# Fitting a minibinder to a helical face with acidic edges

How does a small protein grip a surface that mixes shallow hydrophobic patches with exposed charges? Nonpolar side chains need a close fit, while polar groups need partners to repay the cost of shedding water. This site, on an antibiotic biosynthesis monooxygenase from Rhodobacterales, poses both problems: alanines and other nonpolar residues line its helices, with aspartates and glutamates nearby.

Target sequence: MRCVTITYEYEGDDMVWVANCEAFINAVGNDPGAAGFSYQVAVADDGITRVHWGRWNSDAVLRHVQAQEYFKTFDAKLRQMADGPLTTITGEMRDHTDDWHARAPDAAYPDPSLPE

The starting binder, 88 residues long: RKERVYKNLSAEEILEIFRRVFSEYFDASEYRLGYDEENQLLVAYRPETAEIFFLDLVEKSSDSNASEENKRKFQKVKDDFLREAESR

Computed backbone of the complex, before any changes:
């Protein structure tokens, strides 16, 4: 399983940044071909630094996501809006815990590892 | 960082023009509209469908993950916005 971390600074309009990120994450969730691709975005405590984590279970899943219009739109606008260079670190995921909502007493999301 | 394209208009006026023009083609109550002044981008985002439109004020271009039909409708939004904003 491969992974990526991306960090950059953002001082533009926060609602525009949120919209771009939500559009991508929701589009991934609606795409059956992306079922092996996980993505998270965060705002650091400084309110400026943005952090993305991505992981995928195969190169084919990554190539599928990267070919989609929803990815191309997201990637282009992210690079246009960032206030400086993107720091990208790629790697092999060595270990992880179970999904947090599968272990939380009040999980609001369905467990993706369970049928129905 | 980009220079402000419409120096005679406030950020609120730009967003007001965009909202009004957008509403002629889309149900604006379903969208979050925003203006990134630093990057000179207007955005319309529909949470229910993950549909998003960008209007780049510097390049005078649009970008979207939407259907071809909705992309064509947004081209009309772009043309009408530019016409009104540039007439000021």
């Amino acid at each position: 399983m491969r992974c990526v971390t991306i960090t950059y600074e953002y001082e533009g309009d926060d609602m525009v940044w949120v919209a771009n990120c939500e559009a991508f994450i929701n589009a991934v969730g609606n795409d059956p071909g992306a079922a092996g691709f996980s993505y998270q975005v965060a705002v650091a405590d400084d309110g400026i630094t943005r952090v993305h984590w991505g992981r995928w279970n195969s190169d084919a899943v990554l190539r599928h996501v990267q070919a989609q219009e929803y990815f191309k739109t997201f990637d282009a606008k992210l690079r246009q809006m960032a206030d400086g260079p993107l720091t990208t670190i790629t790697g092999e995921m060595r270990d992880h815990t179970d999904d947090w909502h599968a272990r939380a007493p009040d999980a609001a999301y369905p467990d993706p590892s369970l049928p129905e | 960082r980009k220079e402000r394209v419409y120096k005679n208009l406030s950020a609120e006026e730009i967003l007001e023009i965009f909202r009004r023009v957008f509403s002629e083609y889309f149900d604006a109550s379903e969208y979050r509209l925003g203006y990134d002044e630093e990057n000179q981008l207007l955005v319309a985002y529909r949470p229910e469908t993950a549909e998003i439109f960008f209007l780049d004020l510097v390049e005078k271009s649009s970008d979207s993950n939407a259907s071809e039909e909705n992309k064509r409708k947004f081209q009309k939004v772009k043309d009408d916005f530019l016409r009104e904003a540039e007439s000021r």

Every structure here is a prediction, and every verdict on binding is drawn from those predictions, with nothing measured.

The binder starts with its strands laid across the target's helices. Binder residues Y45, A50 and I52 cover the target's A19 to A27 stretch, while F54 and D63 reach the helical segment bearing target T73 and K77. At one edge, binder D36 and E38 meet the target loop around G12. Each mutant is made from the working design, the best so far, and compared with it.

## The second strand and its neighbors

R46->E is predicted to be neutral. Neither arginine nor glutamate at this position on the binder's second strand makes a steady target contact, which probably explains why reversing the charge matters so little. The working design keeps R46.

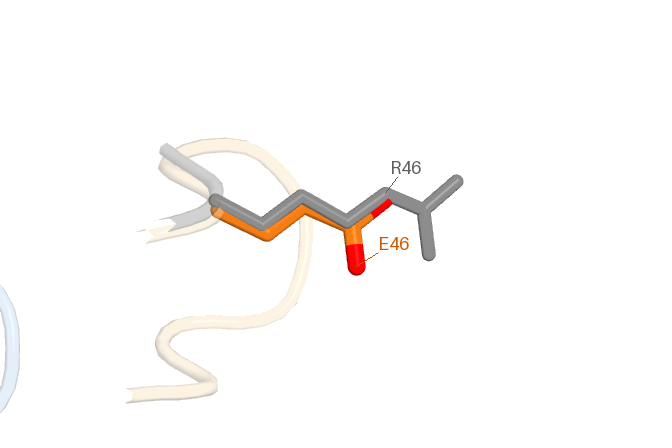
R46->E, with no target residue near enough to draw; close-ups show the old side chain in gray, the new one in orange and target residues in blue. Only one of the repeated predictions is pictured each time, with dashes for its possible hydrogen bonds; the discussion ignores those that don't recur across predictions.

Y35->Q + L41->A + Y45->F is strongly disfavored by the calculation, which finds no reliable binding pose. In the working design, Y35 only grazes target D13 and V16, L41 rests against Q80 and M81, and Y45 covers A19, E22 and A23 while hydrogen bonding to N26. The mutant removes an aromatic ring, shortens a hydrophobic side chain and deletes a hydroxyl. Any of these could be costly, and all three are discarded.

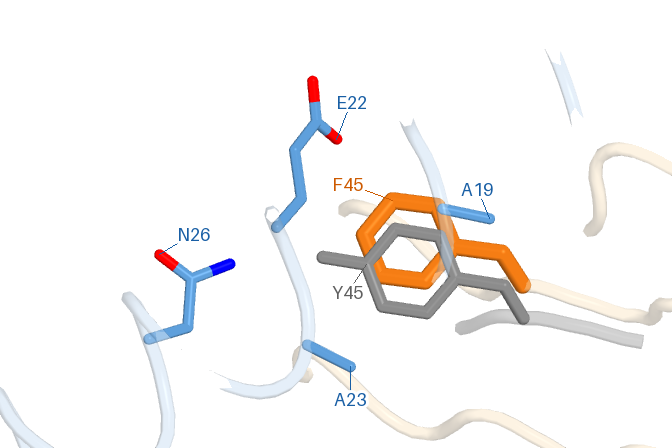
Y45->F, shown with target A19, E22, A23 and N26.

## The binder's loops and the fourth strand

T49->I is predicted to strengthen binding and joins the working design. The threonine, in a binder loop, just brushes target N30, and the isoleucine has no steady target contact at all. The contacts do not explain this gain.

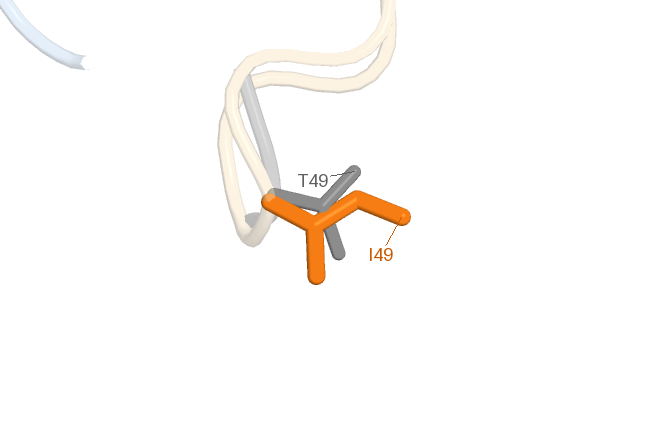
T49->I, with no target residue close enough to be drawn.

The calculation also favors E38->R. The glutamate in this binder loop lies against target G12, in a neighborhood made acidic by E11 and D83. Arginine packs against all three and forms salt bridges with both acids. The likely benefit is that a positive charge now sits where the target offers negative ones. R38 is carried forward, and in later models its bridge to D83 is the steadier one.

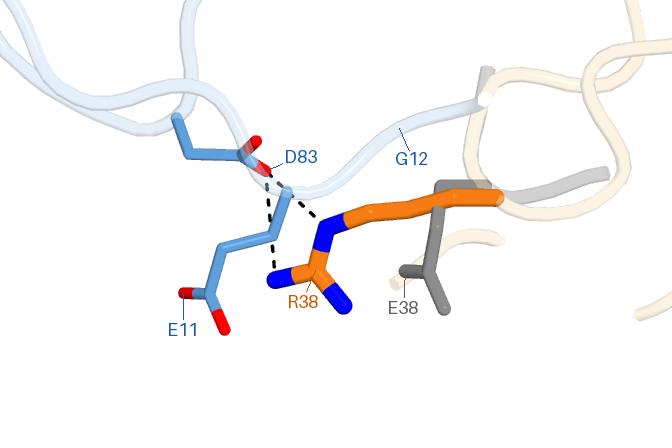
E38->R, shown with target E11, G12 and D83.

K7->E + Y35->F + D63->M is superior by the score, and all three mutations enter the working design. Binder position 7 has no steady target contact before or after, and F35 skims target D13 and V16 just as tyrosine does. The visible change is on the fourth strand, where D63 touches only target K77 but M63 spreads across T73, A76 and K77.

Methionine's flexible, nonpolar side chain suits the methyl groups of threonine and alanine and the hydrocarbon stem of lysine. That is a plausible source of the gain, although no mutant separates it from its companions.

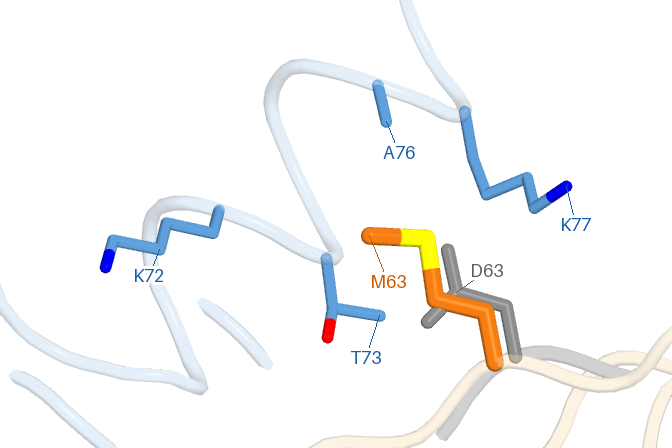
D63->M, shown with target K72, T73, A76 and K77.

R38->E + V43->L + I52->V is predicted to weaken binding and is dropped. Back at binder position 38, glutamate hydrogen bonds to the backbone of target G12, but trades the D83 salt bridge for a like charge nearby. L43 touches target V16 and A19, where V43 touches M15 and V16. The shorter V52 keeps A23 but no longer reaches A19.

Binder A50 also loses contact with target A23, and Y45 loses a hydrogen bond to E22 that the working design has by now acquired. The charge reversal probably contributes, given the earlier result at position 38, but the altered packing may matter too.

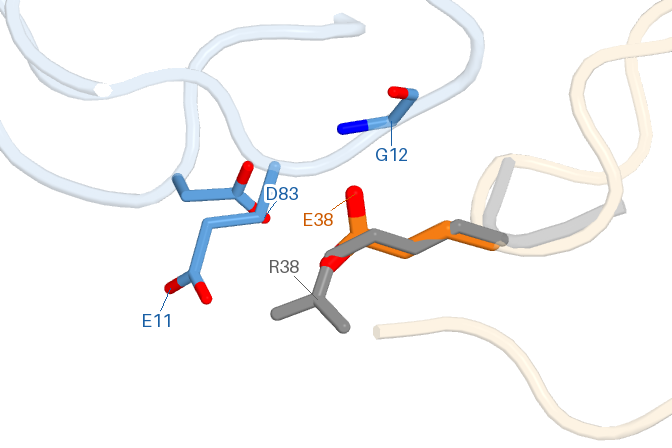
R38->E, shown with target E11, G12 and D83.

## Residues at the margin of the interface

F35->H is predicted to be highly deleterious, leaving no dependable pose, so F35 stays. This first-strand residue has only a glancing contact with target D13 and V16, which hardly accounts for so large an effect. Tyrosine and phenylalanine are both accommodated here, whereas histidine and the earlier glutamine appear only in heavily penalized mutants. A large, mostly nonpolar ring may help support the binder's own fold.

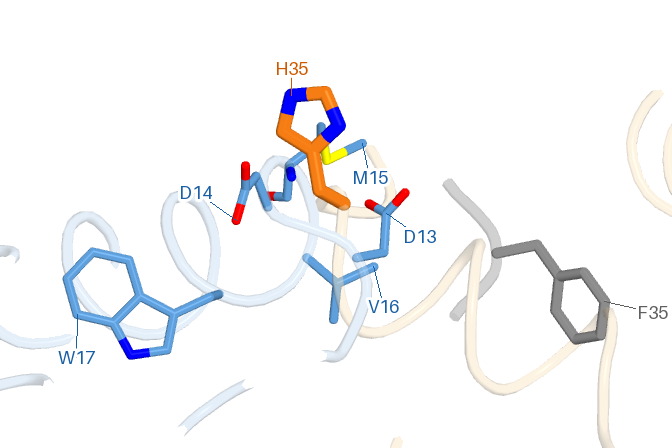
F35->H, laid onto the working design's pose, with target D13, D14, M15, V16 and W17.

K2->L is far inferior by the score, and it too yields no trustworthy pose. The lysine, near the binder's N terminus, makes only fleeting contact with target Q80. Leucine exchanges its charge for a hydrophobic group, but the contacts offer no explanation for the size of the loss. K2 is retained.

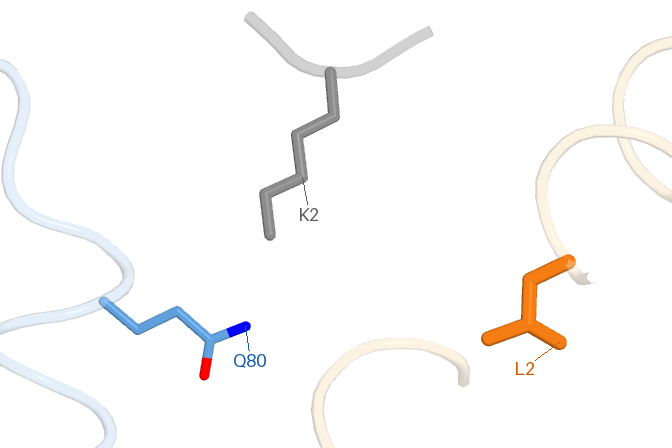
K2->L, laid onto the working design's pose, with target Q80.

## The third strand and the alanine patch

G34->N + A50->Q + I52->M is predicted to weaken binding sharply and is not kept. Binder N34 remains peripheral, adding a light touch on target D13 to glycine's on M15 and V16. Q50 keeps N26 and gains a hydrogen bond to N30, but gives up alanine's packing on A23 and A27. M52 adds N20 to isoleucine's contacts with A19 and A23.

Meanwhile, binder Y45 loses its hydrogen bonds to target E22 and N26. The larger side chains may disturb the way the sheet sits on the helix, though the responsibility cannot be assigned to any one of them.

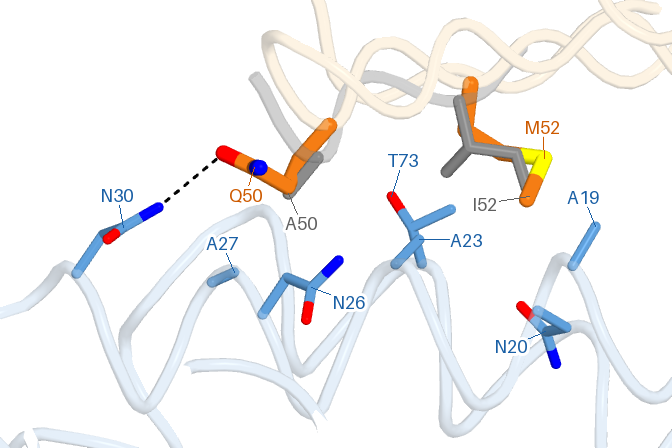
A50->Q + I52->M, shown with target A19, N20, A23, N26, A27, N30 and T73.

On its own, A50->V is heavily disfavored by the calculation. Valine touches the same target residues as alanine, A23, N26 and A27, yet binder Y45 loses its hydrogen bond to E22. Together with the glutamine mutant, this suggests a space sized for a methyl group, where extra bulk shifts neighboring interactions. A50 remains.

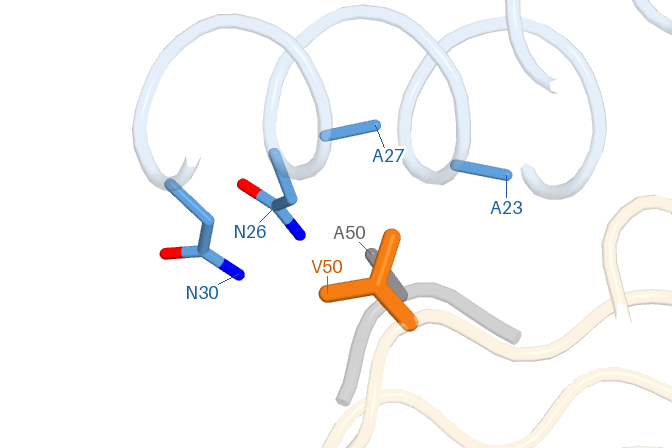
A50->V, shown with target A23, N26, A27 and N30.

For I52->K, the predicted effect is severely deleterious, and the binder no longer finds a convincing pose. Isoleucine lies on target A19 and A23, whose methyl groups can do nothing to stabilize a charge. Burying lysine there would probably cost hydration with little in return. The working design keeps I52.

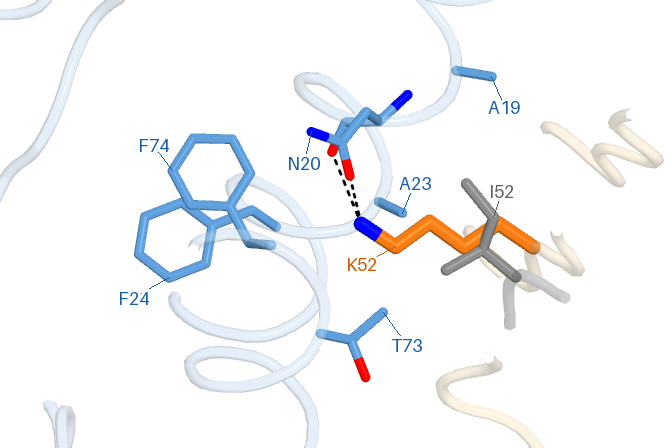
I52->K, shown with target A19, N20, A23, F24, T73 and F74.

N39->H + Y45->M + A50->V scores far below the working design and is set aside. In the binder loop, H39 keeps asparagine's packing on target M81, adds Y10, and hydrogen bonds to D83 and the M81 backbone. Binder R38 also regains its salt bridge to E11.

Along the target helix, V50 has the same partners as alanine. M45 still covers A19, E22 and A23, but lacks tyrosine's hydrogen bonds to E22 and N26. Since A50->V alone is already predicted to be very costly, the separate effects of H39 and M45 remain unknown. Extra hydrogen bonds in one corner need not make a better design overall.

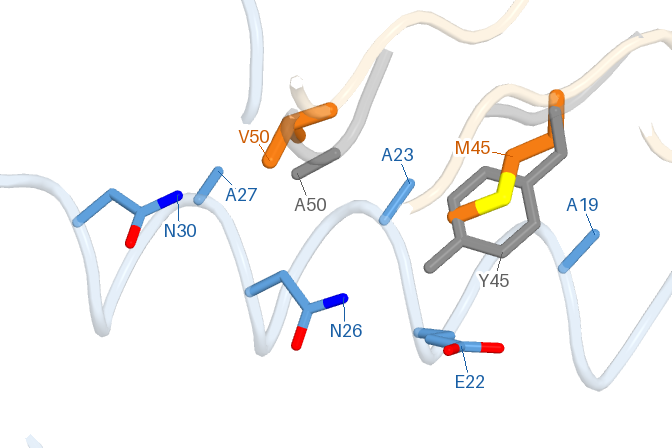
Y45->M + A50->V, shown with target A19, E22, A23, N26, A27 and N30.

## The target loop around G12

D36->A is predicted to weaken binding greatly, with no well-defined pose emerging. From the binder's first strand, D36 hydrogen bonds to target Y10 and nestles against G12, D13 and V16. Alanine cannot make that bond and fills less space, so it probably removes an anchor. The aspartate stays.

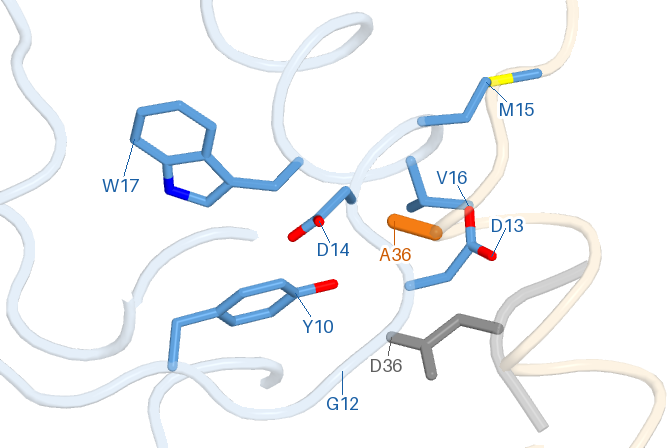
D36->A, laid onto the working design's pose, with target Y10, G12, D13, D14, M15, V16 and W17.

The calculation strongly disfavors R38->M, for which it cannot place the binder reliably. Methionine preserves much of arginine's length and might still lie along target E11 and G12, but it cannot form the salt bridge to D83. Reach alone seems insufficient, and the mutation is discarded.

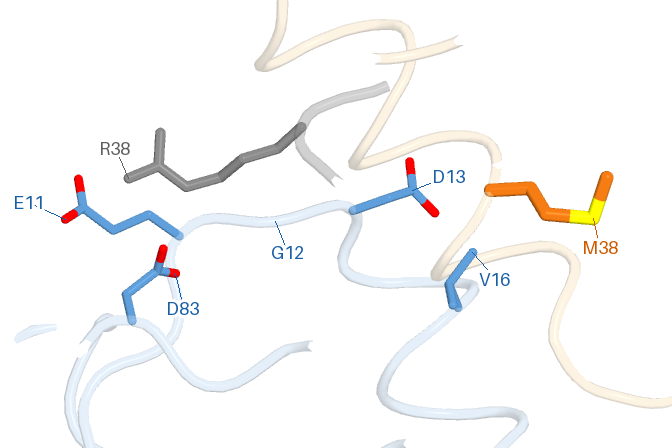
R38->M, laid onto the working design's pose, with target E11, G12, D13, V16 and D83.

R38->Y is likewise much inferior by the score and has no credible pose, so R38 stands. Tyrosine can donate a hydrogen bond, but its rigid, neutral ring is a poor substitute for arginine against target E11, G12 and D83. Charge cannot be the whole story, because designs with glutamate here do keep a pose. This exposed position may prefer a strongly polar side chain, with a positive one suiting the nearby acids best.

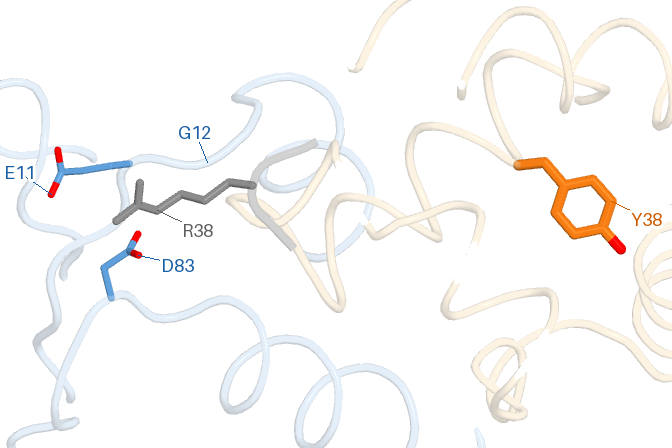
R38->Y, laid onto the working design's pose, with target E11, G12 and D83.

D36->Y carries a large predicted penalty, again without a reliable pose, and is not adopted. A bulky ring replaces the compact carboxylate that bonds to target Y10 beside G12, D13 and V16. With both a smaller and a larger replacement disfavored, the position appears to depend on aspartate's combination of size and hydrogen bonding.

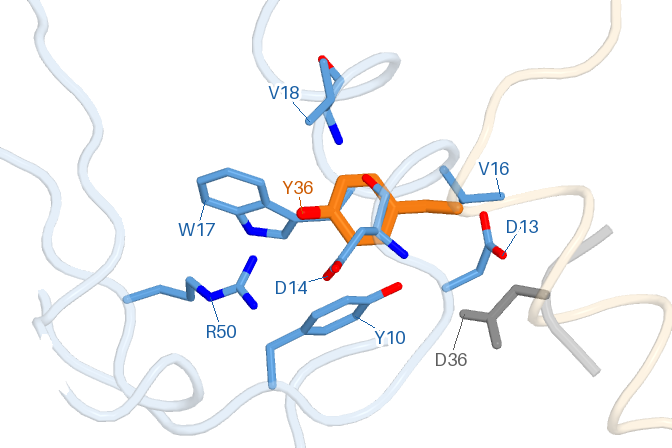
D36->Y, laid onto the working design's pose, with target Y10, D13, D14, V16, W17, V18 and R50.

## What this target wants from a binder

The best design overall carries K7->E + Y35->F + E38->R + T49->I + D63->M. It is far superior to the start by the score, and its interface is predicted with confidence.

Final sequence: RKERVYENLSAEEILEIFRRVFSEYFDASEYRLGFDERNQLLVAYRPEIAEIFFLDLVEKSSMSNASEENKRKFQKVKDDFLREAESR

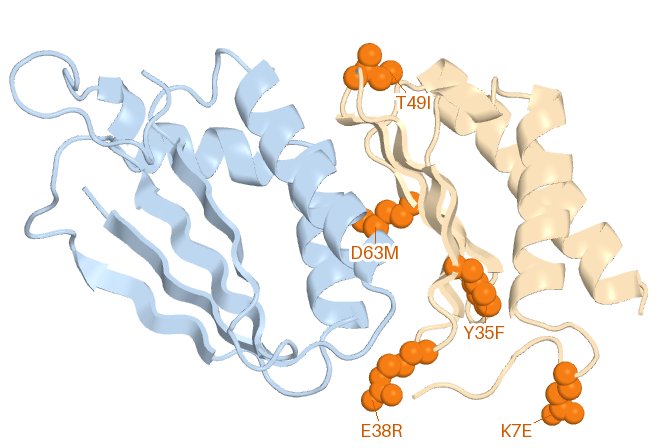
The final complex, with the target in pale blue, the binder in pale orange and side chains that differ from the start as orange spheres.

At the target's loops, the predictions favor aspartate at binder position 36 to hydrogen bond with Y10, and arginine at 38 to pair with D83. Over the alanine patch, they favor a small alanine at 50 and a hydrophobic isoleucine at 52. Tyrosine at 45 packs alongside and bonds to target E22 and N26, although it is never changed alone. Methionine at 63 appears to suit target T73, A76 and K77, with the caveat that it arrives with other mutations.

The modelled interface also includes salt bridges from binder R32 to target E22 and from K71 to E69, hydrogen bonds from D56 to Q80 and from the S64 backbone to T73, and packing by binder N39, L41, V43, F54 and N65. None of these is tested individually. The calculation also prefers K2, F35 and I49 to their single-mutation alternatives, for reasons that target contacts do not reveal.

The predictions argue against extra bulk at binder position 50, a positive charge at 52, alanine or tyrosine at 36, and an acidic or largely hydrophobic side chain at 38. They favor a binder that lies closely on the target's alanines and meets its acidic edge with a positive charge.